Side-chain preferences of a minibinder against thioredoxin domain-containing protein 17

The target is thioredoxin domain-containing protein 17 from Opisthorchis felineus, or possibly one domain of it: MRERKERFADSVEQVEQYTKDALNCQLRVYAFFIGTTDPITGDSWCPDCRTAEPIVEEATKKMSEKDLFIMCEVGDRDHWKTPTNPFRTHPVFKLTEIPTLLSFCLNSGEIGVKSRLLGDGCKDSAQVGTFFSEG

The starting design is an 84-residue minibinder: MKEKLELLRMYLSLYSDFKVAMVEYEYKYGFESARFERTFKNMEKVFKFFDKKDKLTDEDIEEFKRAIDYAEDEINKVERKLEQ

A model of the two together, with the target as the first chain:
């Protein structure tokens, strides 16, 4: 019995591949970007991401087989603060802060961002719920 | 050296157990869990990190033991969900 699809990613290439494949299968695609977790404790170095994660995870329970949810780690604190972090410079993702939720679409066969929920919005259960409803 | 190898063997056993639990989870529920995928990749990082050290300091040993405790907790979470 299959429900929603989930993927873990830690590179822009993985998010691109998972998103393109899913959009071509007419799935709705959402990605949640957080600071990399400590392998020993499982906790992100980013306090806002630690607060947002359970809120976002609770919201994914309403998703269906028509949805793909990607959880993506963008790097440790030093790498994220570097202006050349691939997630910041990526021509589509263009991340400016974490946590961030993106939803995606296809524009003439290319991946585009449909909506963004930035920072404090990811710590707000109502805004997260609305974000997944509107994708 | 003996303590390093004992901890590595213990951790590898937990890593293997977690992978089996993930396969069972996917079979029962019909989808992969991004959180469990992350945990599994993090366990691989822990193993590689300690395996590459020639010698473990006292702090390394305590850190590795904490990683073992965390891995056991994560296995218990997956097994609890499999009992439903």
């Amino acid at each position: 019995m299959r429900e929603r699809k989930e993927r873990f990613a830690d590179s822009v290439e993985q998010v691109e591949q998972y998103t393109k494949d899913a959009l071509n299968c007419q799935l709705r695609v959402y990605a949640f970007f957080i600071g990399t977790t400590d392998p020993i404790t499982g906790d992100s170095w980013c306090p806002d991401c630690r607060t947002a994660e359970p809120i976002v995870e609770e919201a994914t329970k309403k998703m269906s087989e028509k949805d793909l949810f990607i959880m993506c780690e963008v790097g440790d604190r030093d790498h994220w603060k570097t202006p050349t972090n691939p997630f910041r410079t990526h021509p589509v993702f263009k991340l400016t802060e974490i946590p961030t939720l993106l939803s995606f679409c296809l524009n003439s066969g290319e991946i585009g961002v449909k909506s963004r929920l930035l920072g404090d919005g990811c710590k707000d259960s109502a805004q997260v719920g609305t974000f997944f409803s509107e994708g | 050296m003996k303590e390093k190898l004992e901890l590595l063997r213990m951790y590898l056993s937990l890593y293997s157990d977690f992978k089996v639990a993930m396969v069972e989870y996917e079979y029962k529920y019909g989808f992969e869990s991004a959180r469990f995928e992350r945990t599994f990749k993090n366990m691989e990082k822990v193993f590689k990190f300690f395996d590459k050290k020639d010698k473990l300091t006292d702090e390394d040993i305590e850190e590795f033991k904490r990683a073992i405790d965390y891995a056991e907790d994560e296995i218990n979470k997956v097994e609890r969900k499999l009992e439903q």

The site on the target combines a strand running through E6, R7 and F8, a nonpolar patch including F69 and M71, the helical acids E53 and E57, and a loop spanning T36 to G42. The binder meets it mainly with helix 2, the preceding loop and helix 3. All structures and binding outcomes here are computed, and none has been checked by experiment. Each round mutates the best binder so far, called the parent sequence, and is judged against it.

In round 1, introducing Y29→K, E32→A and A34→Y impairs predicted binding. Binder position 29, in helix 1, stays peripheral, while loop position 32 loses its salt bridge to target R7. The new tyrosine in helix 2 reaches target E53, E57, F69 and M71, but binder R38 loses contact with target M71 and E73, and binder N42 loses its hydrogen bond to target T37. No single mutation can be blamed.

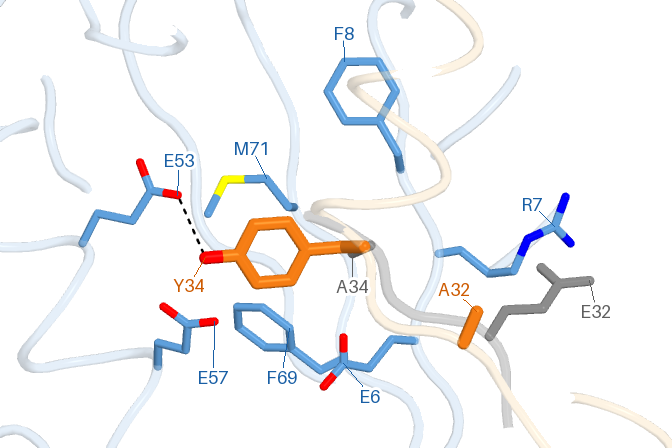
A34→Y and E32→A near target E6, R7, F8, E53, E57, F69 and M71, with old side chains gray, new ones orange and target residues blue. These views use one predicted model apiece and draw its polar contacts as dashes; the text goes by what most predictions agree on, which may be fewer bonds.

For the binder carrying A34→Y, E37→W and R38→M in round 2, modelled association is strongly disfavored. All three helix 2 replacements lie against target F8, but position 37 gives up its hydrogen bond to that residue's backbone, and position 38 its salt bridge to target E53. Nonpolar contact appears a poor substitute for these polar links.

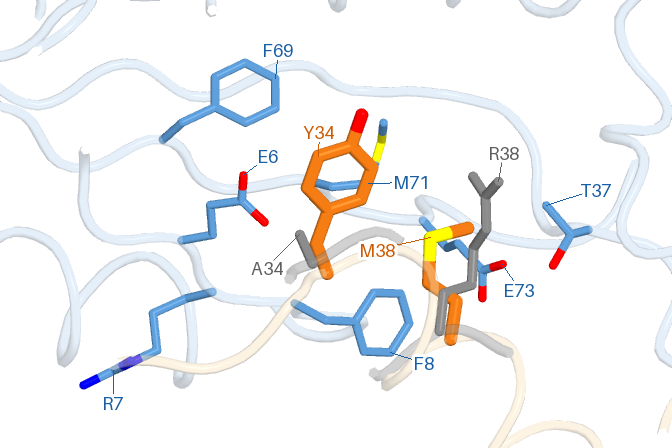
R38→M and A34→Y with target E6, F8, T37, F69, M71 and E73.

Predicted affinity for the Y29→F, E32→R and V46→L variant of round 3 stays about the same. Position 29 still only grazes the target, and leucine in helix 2 covers target P39 and I40 as valine does. The salt bridge to target R7 disappears, suggesting that position 32 need not supply it.

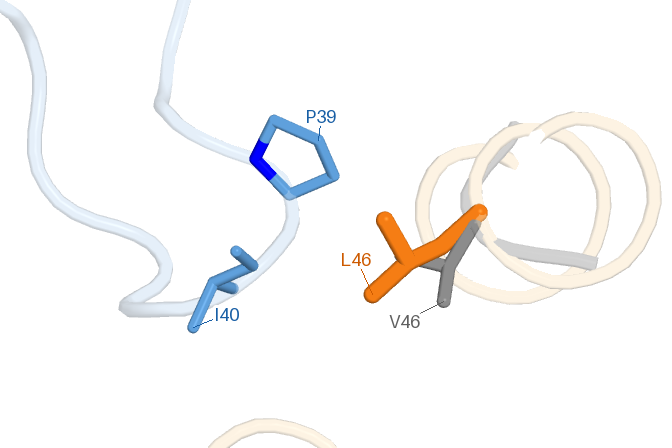
V46→L beside target P39 and I40.

In round 4, the computed interaction of the R38→H variant loses much of its strength. The parent's arginine lies along target F8, T37, M71 and E73 and pairs with target E53. Histidine, shorter and mostly uncharged, probably cannot do both jobs, although the variant cannot be placed reliably enough to inspect.

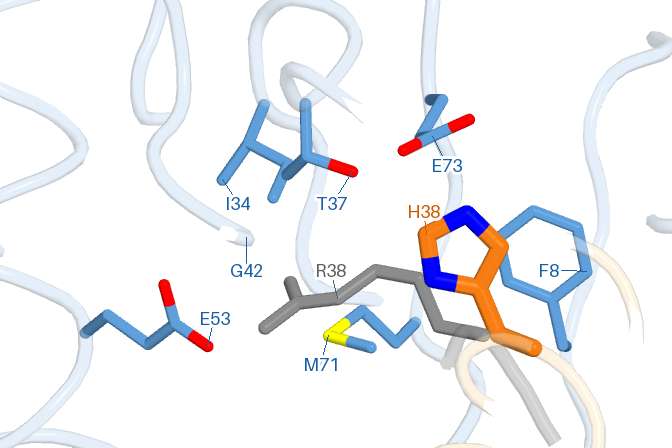
R38→H amid target F8, T37, E53, M71 and E73.

Upon K41→E in round 5, the complex is predicted to form less readily. This helix 2 position still touches target F8, but now places a negative charge near target D10. Repulsion between the acids is the likely cost.

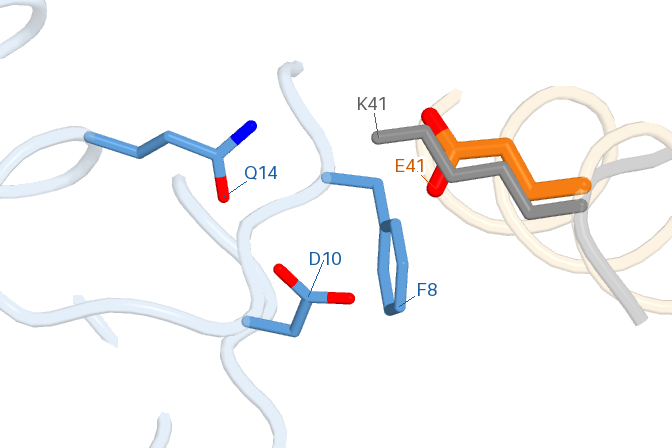
K41→E with target F8, D10 and Q14.

Once E37→Y is in the sequence, in round 6, expected affinity is far lower. Tyrosine keeps contact with target F8 but lacks glutamate's hydrogen bond to its backbone. Binder R38 and N42 also lose their hold on target T37, and binder K45 leaves target P39, so the glutamate may help seat the whole helix.

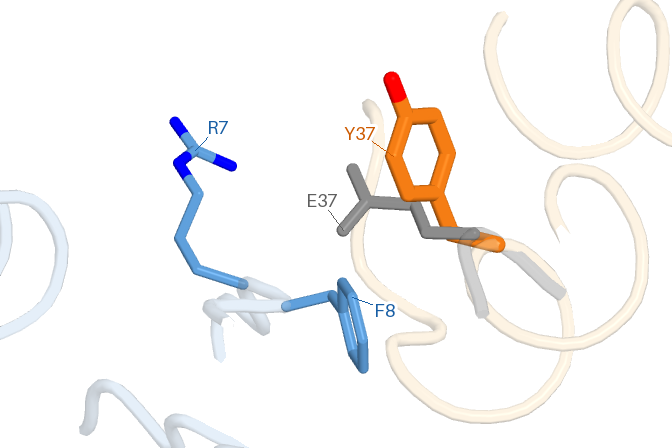
E37→Y next to target R7 and F8.

Round 7 introduces R38→K, N42→F and Y70→T, and the predicted verdict is severe impairment. In the parent sequence, R38 pairs with target E53, N42 hydrogen-bonds to target T37, and Y70 in helix 3 rests on target T41 and G42. The variant has no dependable bound arrangement, so the damage cannot be apportioned.

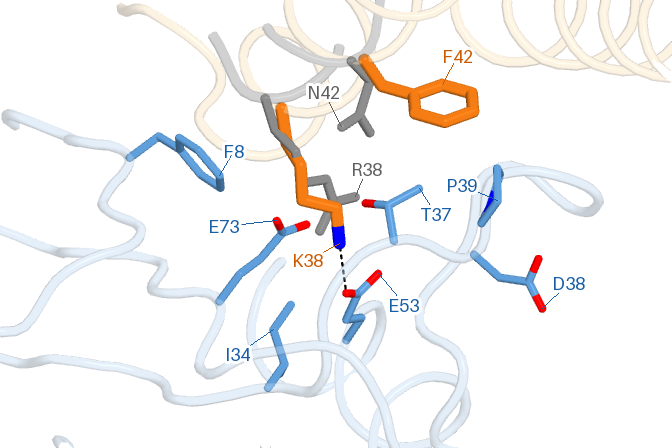
R38→K and N42→F among target F8, T37, P39, E53 and E73.

With Y29→F, S33→N and E63→Q in round 8, modelled association is roughly on par with the parent sequence. Positions 29 and 33 remain marginal, while position 63 in helix 3 draws back from target I40. Binder R35 gains contact with target E53 and M71, without evident net benefit.

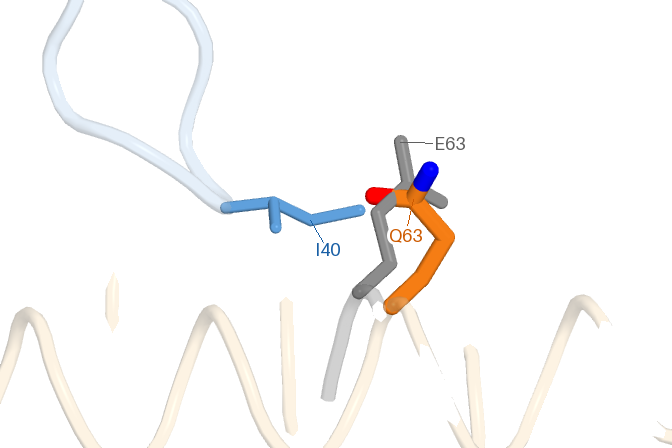
E63→Q beside target I40.

Predicted affinity for R38→K alone, in round 9, goes down sharply. Lysine retains the salt bridge to target E53 and contact with target F8, T37 and M71, but misses target E73, and binder N42 no longer hydrogen-bonds to target T37. Charge is apparently insufficient, and arginine's longer reach and flat guanidinium group may matter too.

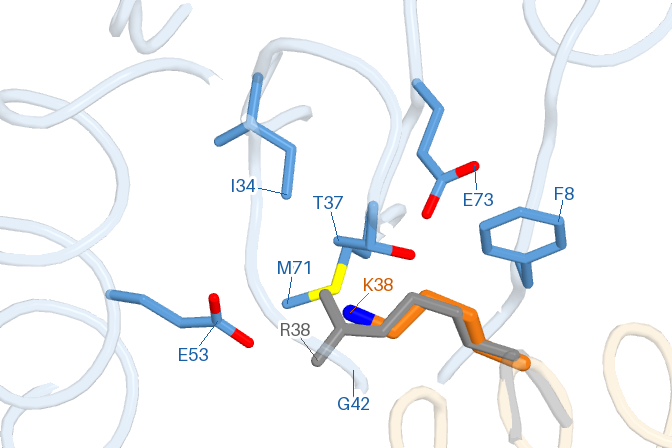
R38→K with target F8, T37, E53, M71 and E73.

In round 10, the E32→Y variant keeps about the computed binding strength of the parent sequence. Tyrosine forfeits the salt bridge to target R7 and merely brushes target E6, which again suggests that this loop's charge pair contributes little.

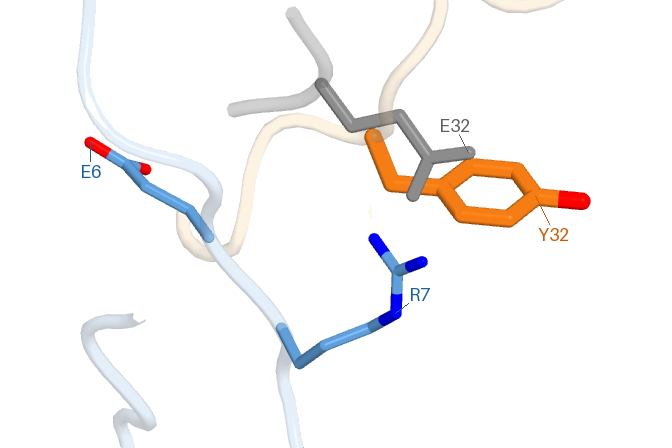
E32→Y near target E6 and R7.

Upon E32→P in round 11, the complex is predicted to form more readily, and this variant becomes the parent sequence. Proline also abandons target R7 and only skims target E6. Binder A34 gains packing against E6, while binder E37 loses packing against target F8. These contacts hardly explain the gain. Since tyrosine brings no benefit here, proline may act by stiffening the loop before helix 2.

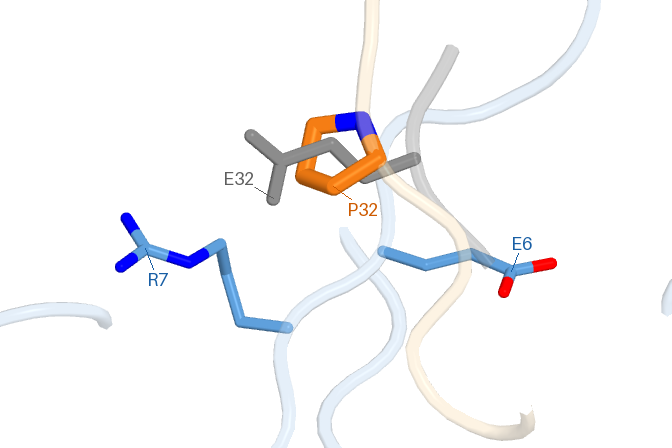
E32→P near target E6 and R7.

Once N42→S is present, in round 12, expected affinity is much lower. Asparagine hydrogen-bonds to target T37 and touches target P39, whereas the shorter serine only rests against T37. Binder R38 picks up polar bonds to target T37 and E73, but binder V46 and A67 both lose target I40. Asparagine's reach probably keeps this target loop aligned with the binder.

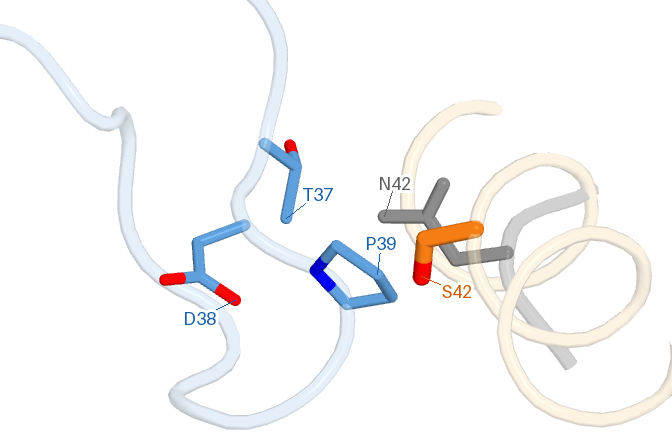
N42→S with target T37, D38 and P39.

If R9→K is introduced, as in round 13, predicted binding is essentially unchanged. The exchange conserves charge in helix 1, and neither side chain makes lasting contact with the target.

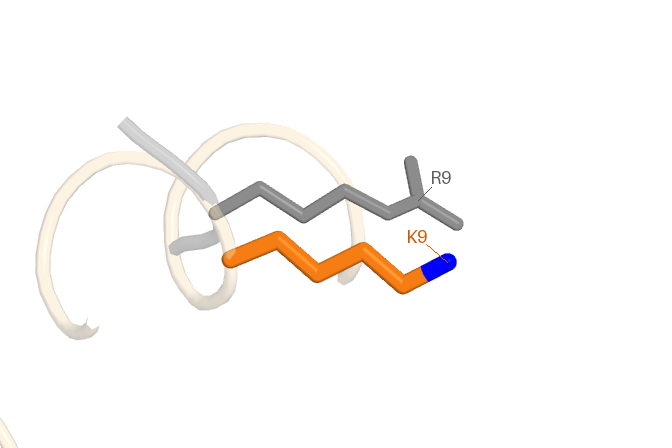
R9→K, with no target residue close enough to draw.

For the binder carrying D73→R in round 14, modelled association is comparable to that of the parent sequence. This helix 3 position does not steadily engage the target before or after, which probably explains why it tolerates charge reversal.

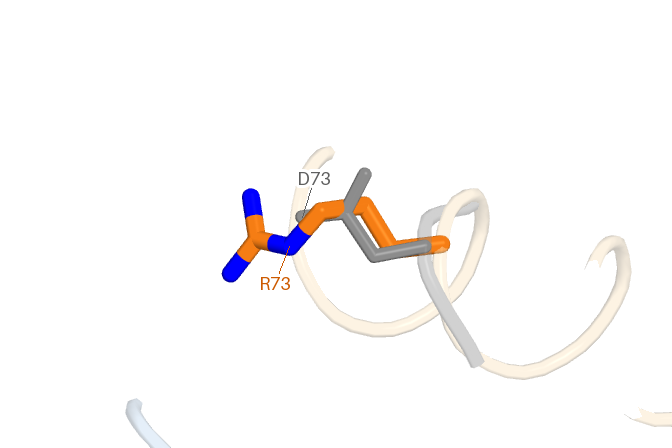
D73→R, with no target residue within drawing range.

Predicted affinity for the R35→K variant of round 15 stays about level. Lysine preserves the salt bridge from helix 2 to target E57 and adds contact with target M71. Either basic residue seems to serve here, unlike at position 38.

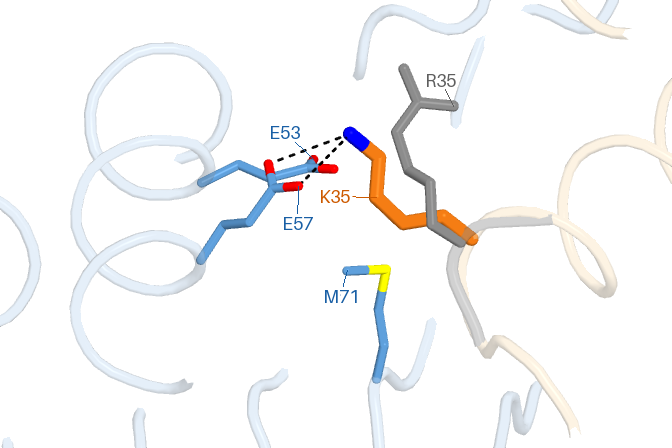
R35→K beside target E53, E57 and M71.

In round 16, the computed interaction of the R38→Y variant weakens greatly. No trustworthy placement emerges, so its contacts are unknown. A rigid, neutral ring presumably cannot follow arginine's path along target F8 and T37, and it offers no charge to target E53.

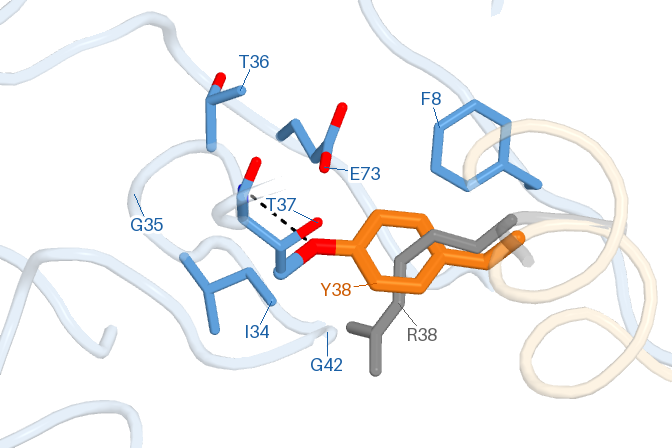
R38→Y amid target F8, I34, T37, G42 and E73.

Upon F31→W, A34→W and N76→K in round 17, the complex is predicted to form more readily, and all three enter the parent sequence. Loop position 31 shifts from target E3, R4 and K5 to K5 and E6, adding a hydrogen bond to the E6 backbone. Binder W34 keeps alanine's contacts with target E6, R7 and F8 and extends to target E53, E57, F69 and M71, while binder R38 relinquishes M71. Position 76 in helix 3 has no persistent contact either way. The tryptophans plausibly help by burying more surface, but neither is tested alone.

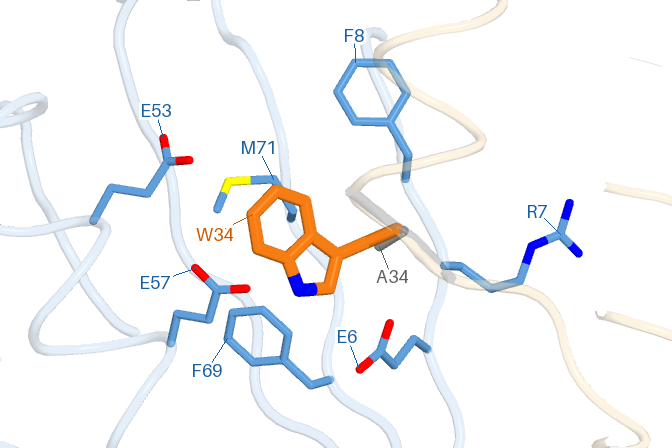
A34→W among target E6, R7, F8, E53, E57, F69 and M71.

Once S33→N is added in round 18, expected affinity is about unchanged. Both of these small polar residues scarcely reach target E6 from the loop, leaving little to gain or lose.

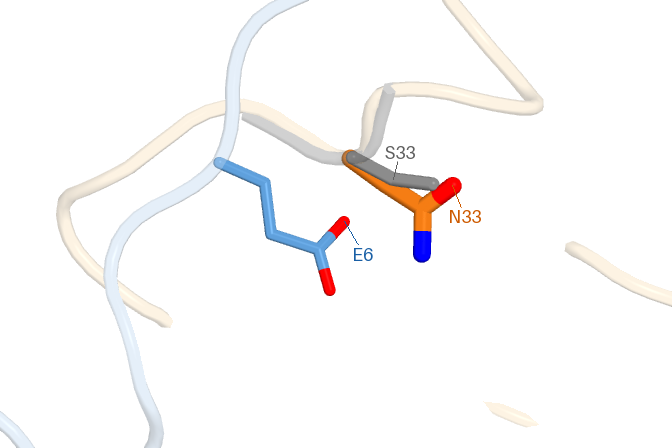
S33→N next to target E6.

If D17→L is introduced, in round 19, the predicted verdict is no appreciable change. Neither the acid nor its nonpolar replacement in helix 1 holds a stable contact with the target.

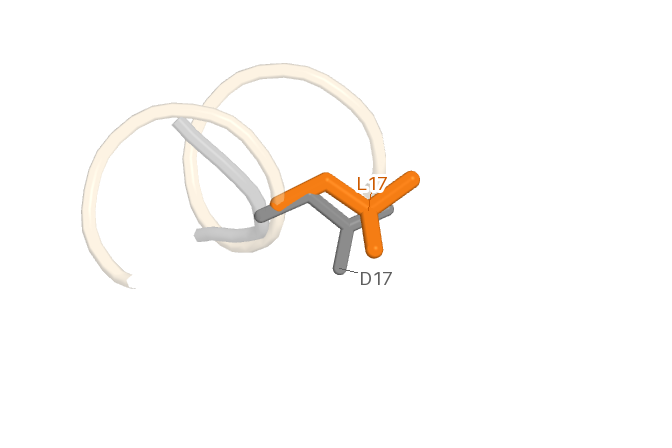
D17→L, with no target residue near enough to show.

The best design overall comes from round 17 and carries F31→W, E32→P, A34→W and N76→K. Its interface is modelled with confidence, and it is predicted to bind better than the starting design: MKEKLELLRMYLSLYSDFKVAMVEYEYKYGWPSWRFERTFKNMEKVFKFFDKKDKLTDEDIEEFKRAIDYAEDEIKKVERKLEQ

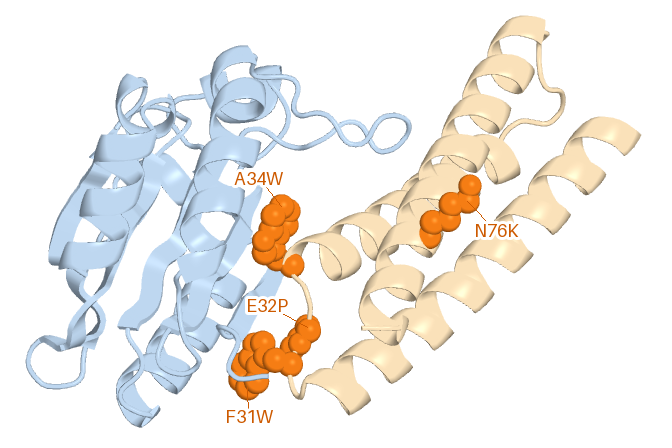
The whole final complex, with the target pale blue, the binder pale orange and side chains that differ from the start as orange spheres.

The predictions favor a precise set of polar side chains on binder helix 2. Position 38 calls for arginine, which lies across target F8 and T37 and pairs with target E53. Glutamate at 37 bonds to the backbone of target F8 and, in the final design, pairs with target R7, while asparagine at 42 bonds to target T37. Positive charge suits position 41, opposite target D10, and position 35, where arginine or lysine can meet target E57.

Around this core, the predictions favor proline at loop position 32 and, as tested together with K76, tryptophans at 31 and 34 against the target's strand and nonpolar patch. An aromatic ring at 34 is no guarantee, since tyrosine there appears only in combinations that fare worse. Binder V46, F50, A67 and Y70 provide largely nonpolar cover for the target loop from P39 to G42, although their individual contributions are untested, and the substitutions tried at 9, 17, 33 and 73 matter little. The changes to avoid are replacing the binder's R38, even with lysine, putting an aromatic ring at 37, shortening position 42 to serine, and placing an acid at 41.